User: The target is a GYD domain-containing protein from unclassified Candidatus Bathyarchaeota, and the binder is an 89-residue minibinder.

Target: MLFLALLKVSASRAGDLPSFLKRIKSVTPPSNVKVHQVYFLFGQYDGAVIFDAPDLPSAKDFIVRISIPAVYKIEALPAIPVEEL

Starting design: SRKILRRDMREILRALLPITRKNGVEIEQLEILLDGFEAGEEEEAEEPEEDDEDVVRAIRQMLGQAPPEVRRELERVLDEMVREARRRS

Modelled complex:
């Protein structure tokens, strides 16, 4: 399953965001998770992570592993590529 | 009332990570958080950490992922270093 994880950083931590995203891209994910891309965003959200996981519990486990709620929050959205509709 | 400096947060994380690695405990949030503090300029290191109590609380919650014996060591180190950092600031 494909997931789009949207990240919002606290205003006091905005300067650290590039380092957070770079580390998130470089961490070794769980063996059943594959990280495809990590983006810095402009707008309501500050970062995005595109990843695959086999199911919702596995996706949640990965998000929990990389989340620091006092610093940034992550909302994960299950996604279907347009080509598969 | 005394805030921990960004330098002190960096040193706390630098002390905790080797303990997790030595014990085969993987806490990715600690690595992520340290990279934020490592990227800062040396002048920023002397600035107070805004929301330092929330960051310390977050670190303590992360340590809950460790087995009890490793967690006790990590918490001892955290508590000692936080106490020392607050005393100096």
């Amino acid at each position: 399953m494909l997931f789009l994880a949207l990240l919002k950083v606290s205003a006091s931590r905005a300067g650290d965001l590039p380092s957070f995203l770079k580390r998130i891209k470089s961490v070794t994910p769980p063996s059943n998770v594959k990280v495809h891309q990590v983006y810095f965003l402009f707008g309501q959200y500050d970062g995005a992570v595109i990843f695959d996981a086999p199911d919702l519990p596995s996706a949640k486990d990965f998000i929990v592993r990389i989340s620091i709620p006092a610093v940034y929050k992550i909302e994960a959205l299950p996604a279907i590529p347009v080509e598969e509709l | 009332s005394r805030k921990i400096l960004r330098r002190d947060m960096r040193e706390i994380l630098r002390a905790l990570l080797p303990i997790t690695r030595k014990n085969g405990v993987e806490i990715e949030q600690l690595e992520i958080l340290l990279d934020g503090f490592e990227a800062g300029e040396e002048e920023e290191a002397e600035e107070p950490e805004e929301d330092d109590e929330d960051v310390v609380r977050a670190i303590r919650q992360m340590l809950g992922q460790a087995p009890p014996e490793v967690r006790r060591e990590l918490e001892r180190v955290l508590d000692e270093m936080v106490r020392e950092a607050r005393r100096r600031s």

How does this design sit on the target?

Model: All structures and outcomes here are computed, with no experiment to confirm them. The binder's second helix lays Ile32 against a hydrophobic target patch around Phe20, Ile24, Ile66 and Ile68, while its Gln29 hydrogen-bonds to the target's backbone. An acidic binder loop reaches target Ser12 and Arg13. Each variant is compared with the parent, the best design so far.

User: Is glutamine 29 to isoleucine likely to make the binder stickier?

Model: No, it is predicted to be far less sticky. Binder Gln29 hydrogen-bonds to the backbone of target Val64 and Arg65. Isoleucine's side chain cannot, which may explain why no reliable binding arrangement emerges.

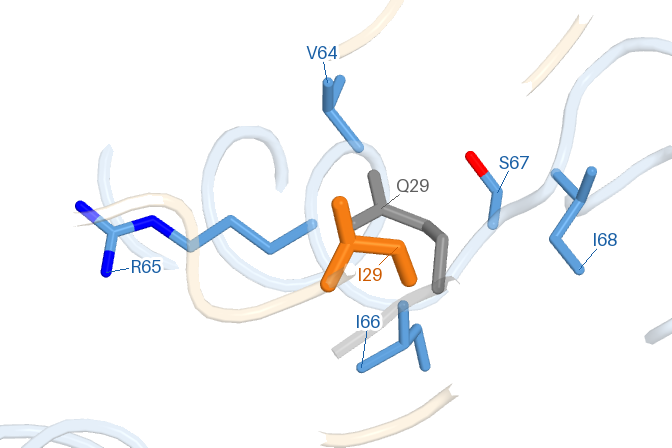
Glutamine 29 to isoleucine near target Val64 and Arg65, with the old side chain gray, the new orange and target residues blue. In every panel, a dashed line is a polar contact in that particular model; the text follows the consensus of the predictions, so the two can differ.

User: Would changing isoleucine 32 to glutamate cost the binder grip?

Model: Yes, its predicted grip loosens greatly, and its placement becomes uncertain. Binder Ile32 nestles among target Phe20, Arg23, Ile24, Ile66, Ile68 and Tyr72. Burying a charge in such greasy surroundings is probably costly.

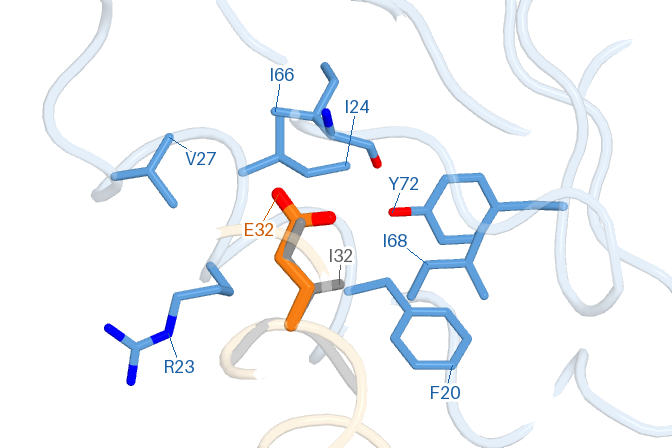
Isoleucine 32 to glutamate, overlaid on the parent's pose, near target Phe20, Ile24 and Ile68.

User: How does isoleucine 32 to valine compare with the parent in affinity?

Model: It falls far short in predicted affinity, again without a dependable pose. Valine is hydrophobic but one carbon smaller, suggesting that this patch needs filling as well as nonpolar chemistry.

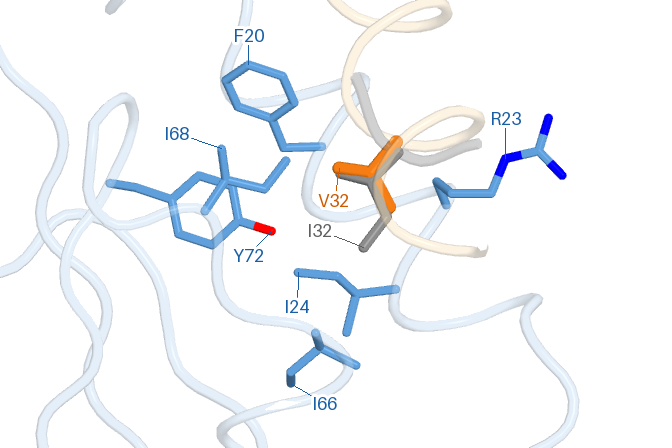
Isoleucine 32 to valine near target Phe20, Ile66 and Ile68.

User: Is the alanine 45 to glutamate variant a stronger or weaker binder?

Model: Neither, it is predicted to be about on par. Neither residue at this binder loop position keeps contact with the target, and the starting design remains the parent.

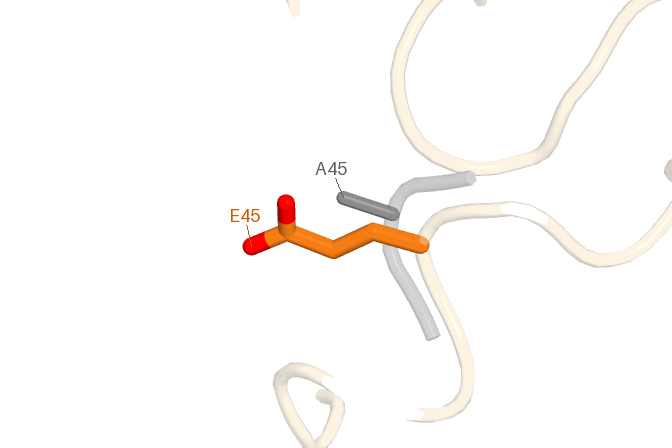
Alanine 45 to glutamate, with no target residue close enough to show.

User: Is aspartate 35 to alanine likely to make the binder stickier?

Model: Yes, it is predicted to be stickier and becomes the parent. Binder Asp35 forms a salt bridge with target Arg23, whereas alanine simply rests against Arg23 and neighbouring Ser19. Binder Glu28 also gains a salt bridge to target Arg65. A small, helix-favoring residue may seat the helix better.

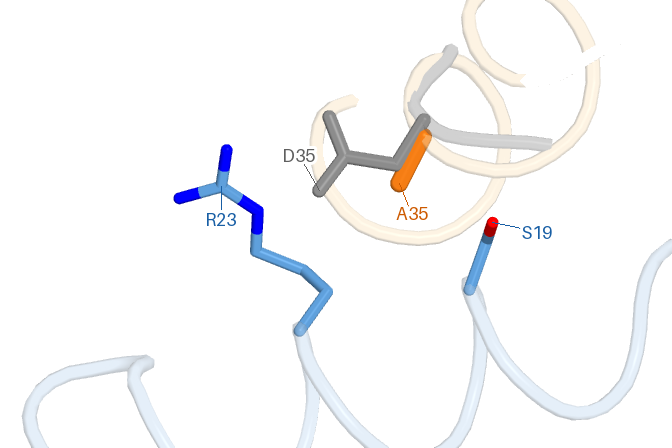
Aspartate 35 to alanine beside target Ser19 and Arg23.

User: Would the arginine 6 to histidine variant lose grip?

Model: No, its modelled grip stays about the same, and the parent stands. Binder Arg6 pairs with target Asp16 but lies near the positive target Arg13. Histidine loses both attraction and repulsion, which may cancel. Binder Gln29 also drops its bond to target Arg65.

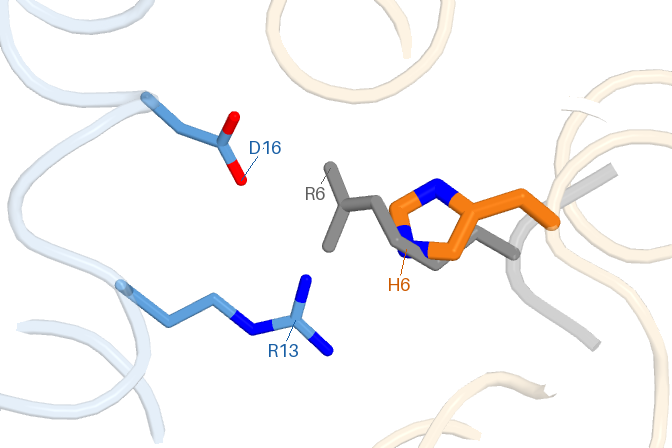
Arginine 6 to histidine near target Arg13 and Asp16.

User: How does leucine 33 to tryptophan compare with the parent?

Model: Its predicted affinity falls far short. Binder Leu33 lies against target Ile68, while the variant cannot be placed with confidence. The large indole ring probably lacks room.

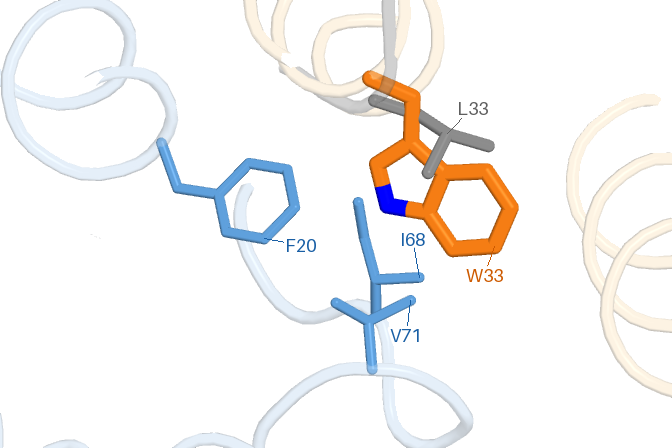
Leucine 33 to tryptophan, overlaid on the parent's pose, near target Phe20, Ile68 and Val71.

User: Is binding stronger or weaker with glutamate 26 to arginine plus glutamate 28 to aspartate?

Model: Stronger, by prediction, and both mutations carry forward. Binder Glu26 has no lasting contact, but Arg26 meets target Thr28 and hydrogen-bonds to its backbone, despite the like charge of target Arg65 nearby. Binder Asp28 still touches target Val27 and leans on Arg65 without the earlier salt bridge. Neither mutation can be credited alone.

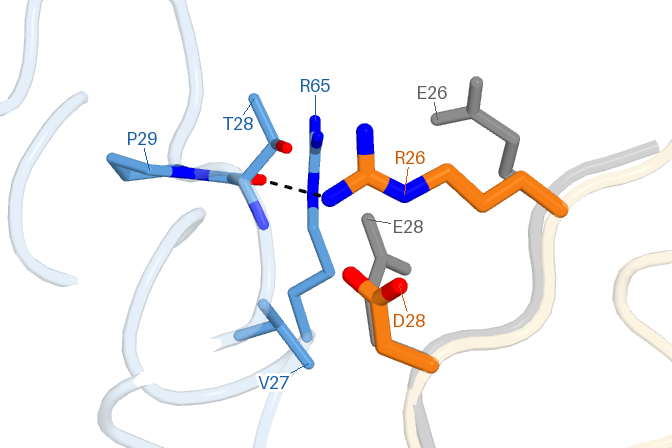
Glutamate 26 to arginine and glutamate 28 to aspartate near target Val27, Thr28 and Arg65.

User: Are arginine 26 to tyrosine and aspartate 51 to glutamine together likely to make it stickier?

Model: No, the pair is predicted to be less sticky. Binder Tyr26 gives up the bond to target Thr28, while binder Gln51 loses the hydrogen bond to target Ser12 and only grazes Arg13 next door. Either loss could matter.

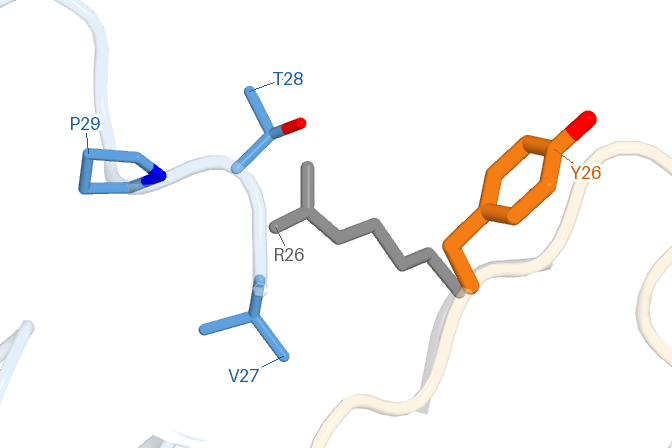
Arginine 26 to tyrosine near target Val27, Thr28 and Pro29.

User: Would valine 55 to alanine loosen the binder's grip?

Model: No, the expected grip is about the same, and valine stays. Both side chains, on the binder's third helix, only brush target Arg13, so there seems little to lose.

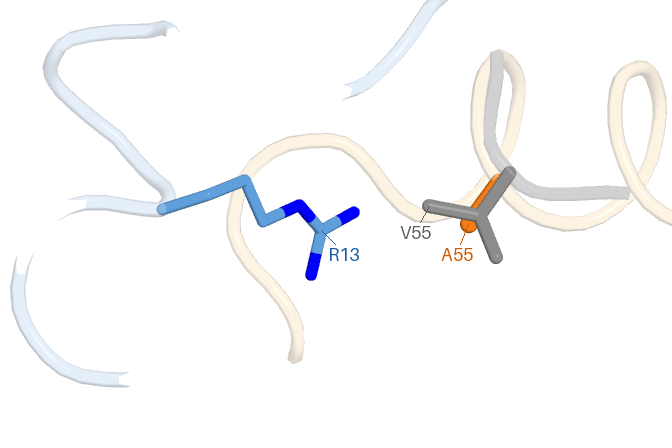
Valine 55 to alanine near target Arg13.

User: How does glutamine 29 to valine compare in affinity?

Model: It is predicted to fall far below the parent. Valine touches target Ile66 and Ile68 but loses the backbone hydrogen bonds, and the binder's acidic loop rearranges its pairing with target Arg13. As with isoleucine, hydrophobic contact seems a poor substitute for glutamine's amide.

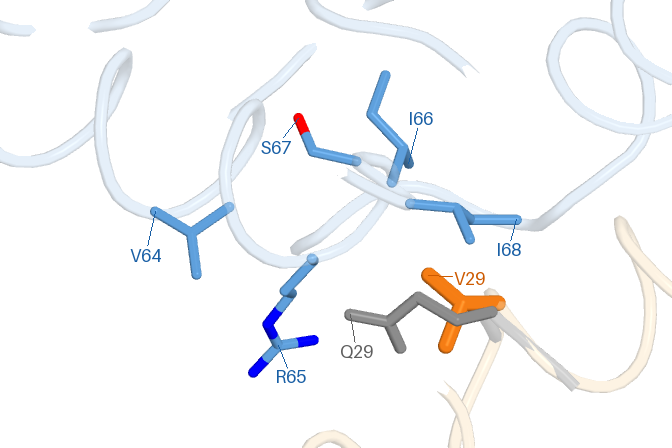
Glutamine 29 to valine near target Val64, Arg65, Ile66 and Ile68.

User: Is the glutamate 49 to valine variant stronger or weaker?

Model: It is a stronger predicted binder and becomes the parent. Binder Glu49's salt bridge to target Arg13 disappears, and valine hardly reaches that residue. Binder Asp51 takes over the bridge and settles against target Ser12 and Arg13, perhaps a better arrangement for the loop.

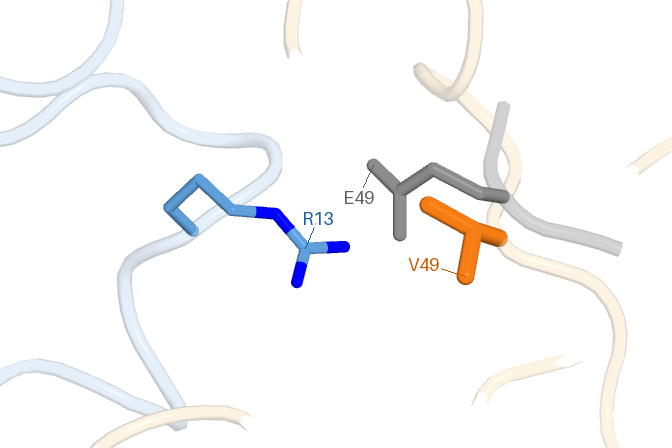
Glutamate 49 to valine near target Arg13.

User: Is valine 55 to tyrosine likely to make the binder stickier?

Model: No, it is computed to be far less sticky. Tyrosine hydrogen-bonds to target Arg13 and contacts target Val71, but binder Asp51 loses its salt bridge and close fit. The ring may displace a more valuable interaction than it adds.

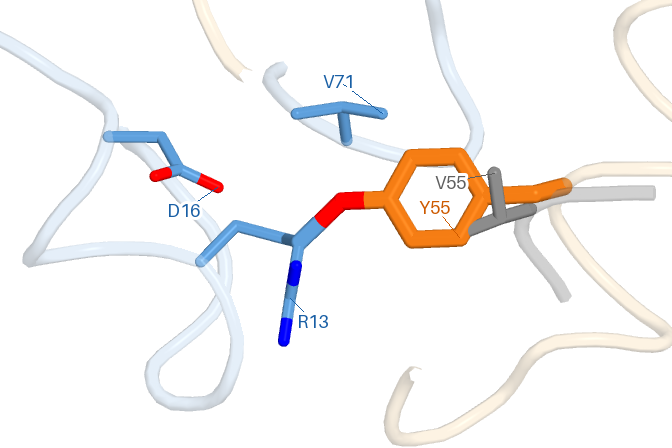
Valine 55 to tyrosine near target Arg13, Asp16 and Val71.

User: Would the methionine 62 to valine variant lose grip?

Model: Yes, its predicted grip loosens sharply. Binder Met62 reaches from the third helix to target Ile68, and valine appears too short to follow. Contacts shift elsewhere too, with binder Arg6 losing its bridge to target Asp16.

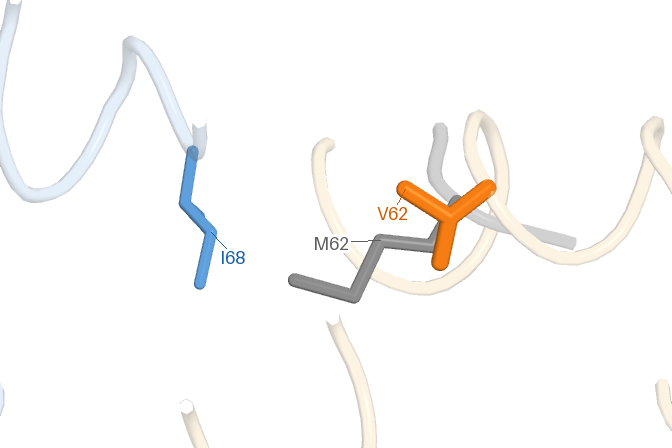
Methionine 62 to valine near target Ile68.

User: How does valine 55 to isoleucine with alanine 58 to aspartate compare with the parent?

Model: It outperforms the parent in predicted affinity, and both mutations are kept. Where binder Ala58 only skims target Ile68 and Ala70, Asp58 sits against both and hydrogen-bonds to the Ala70 backbone. Binder Ile55 lightly touches target Arg13 and Ala70. The new bond may help, but neither mutation is tested alone.

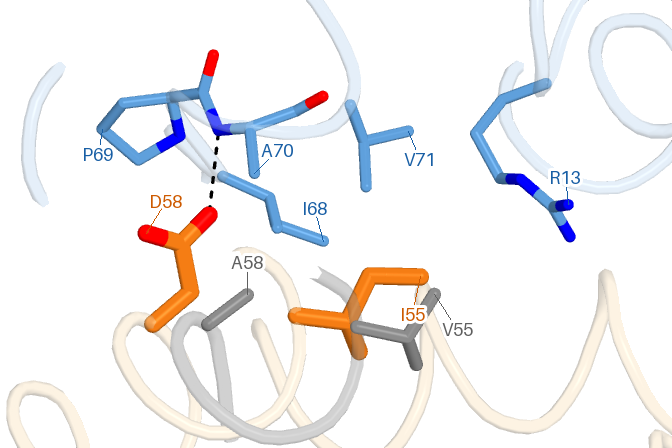
Valine 55 to isoleucine and alanine 58 to aspartate near target Arg13, Ile68 and Ala70.

User: Is binding stronger or weaker with glutamine 29 to valine plus aspartate 51 to histidine?

Model: Far weaker, by prediction. Binder Val29 again lacks the backbone bonds, and binder His51 trades the bridge to target Arg13 for contact with target Ala11. Valine alone does badly in an earlier parent, so it may be enough here, while histidine's share is unknown.

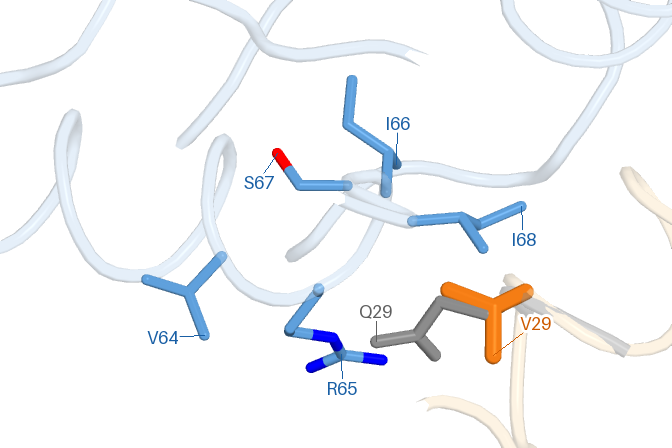
Glutamine 29 to valine beside target residues Val64 through Ile68.

User: Are aspartate 28 to histidine and isoleucine 32 to valine likely to make it stickier?

Model: No, the variant is predicted to be far less sticky. Binder Asp28 has a salt bridge to target Arg65 in this parent. Histidine instead bonds to the backbone of target Thr28, which binder Arg26 releases. Binder Val32 loses target Ile66, consistent with its poor showing alone, though both mutations may contribute.

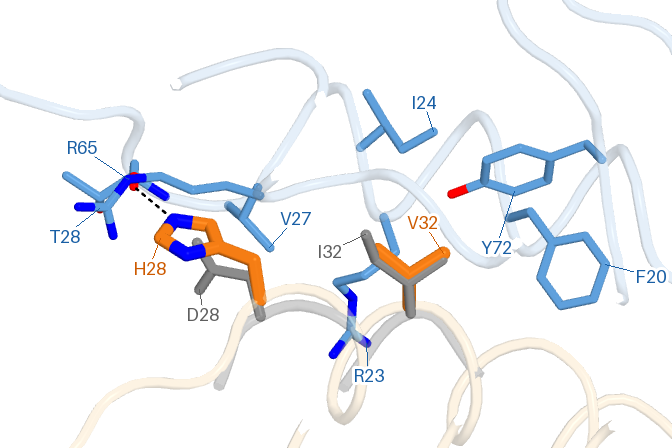
Aspartate 28 to histidine and isoleucine 32 to valine near target Phe20, Ile24, Thr28 and Arg65.

User: Would glycine 36 to phenylalanine cost the binder grip?

Model: Yes, the modelled grip is much looser. Binder Gly36 just skirts target Asp16, Ser19 and Phe20. Phenylalanine presses on target Phe20 and Val71, but binder Asp51 loses its hold on target Ser12 and Arg13. As with tyrosine at binder position 55, added bulk may disturb the loop.

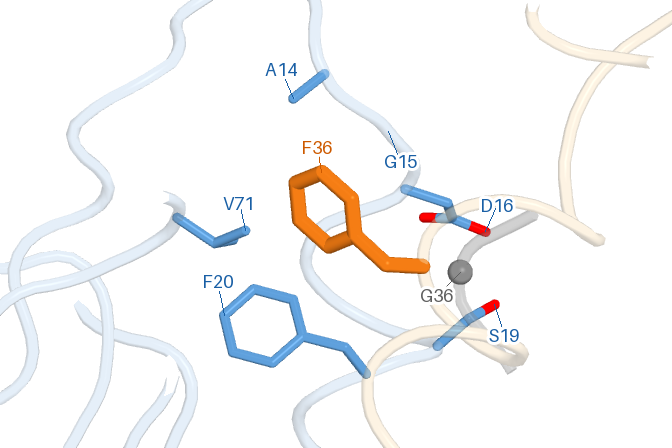
Glycine 36 to phenylalanine near target Asp16, Ser19, Phe20 and Val71.

User: How does arginine 26 to asparagine compare in affinity?

Model: It is predicted to match the parent closely, so arginine stays. Asparagine loses the bond to target Thr28 but also removes a positive charge near target Arg65, possibly an even trade.

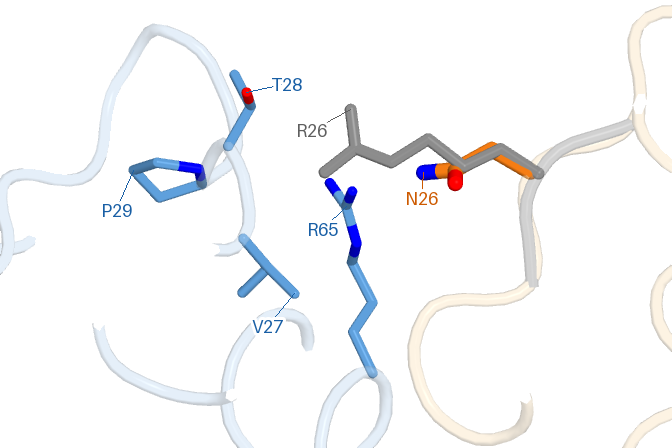
Arginine 26 to asparagine near target Thr28 and Arg65.

User: Which design comes out best overall?

Model: The current parent, which is predicted to bind far better than the start. It carries binder Arg26, Asp28, Ala35, Val49, Ile55 and Asp58.

Final design: SRKILRRDMREILRALLPITRKNGVRIDQLEILLAGFEAGEEEEAEEPVEDDEDIVRDIRQMLGQAPPEVRRELERVLDEMVREARRRS

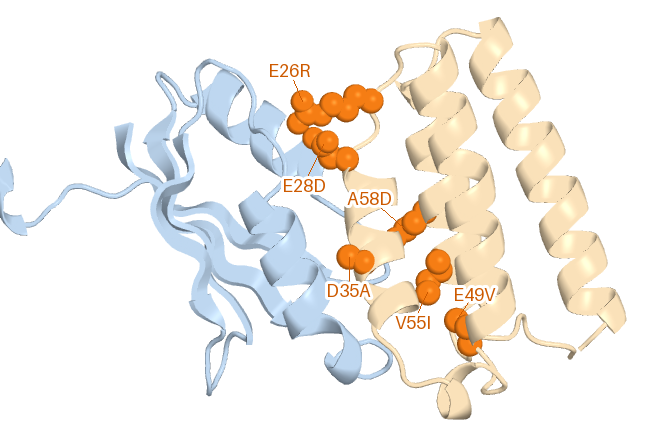
The final complex, with the target pale blue, the binder pale orange and side chains that differ from the start as orange spheres.

User: What does this target want from a binder?

Model: The predictions favor a closely fitted hydrophobic center, with binder Ile32 filling the patch around target Phe20, Ile24 and Ile66, and binder Leu33 and Met62 against target Ile68. Beside it, they favor binder Gln29, whose amide bonds to the backbone of target Val64 and Arg65.

Around the rim, they favor a small alanine at binder position 35, and binder Val49 with Asp51 pairing with target Arg13. Binder Asp58, which bonds to the target backbone, is favored together with Ile55, as is Arg26 with Asp28. Binder positions 6, 26 and 45 tolerate the single mutations tried.

They disfavor branched hydrophobic residues at binder position 29, a negative charge or smaller side chain at 32, a shorter one at 62, and aromatic bulk at 33, 36 or 55, even where that bulk adds contacts.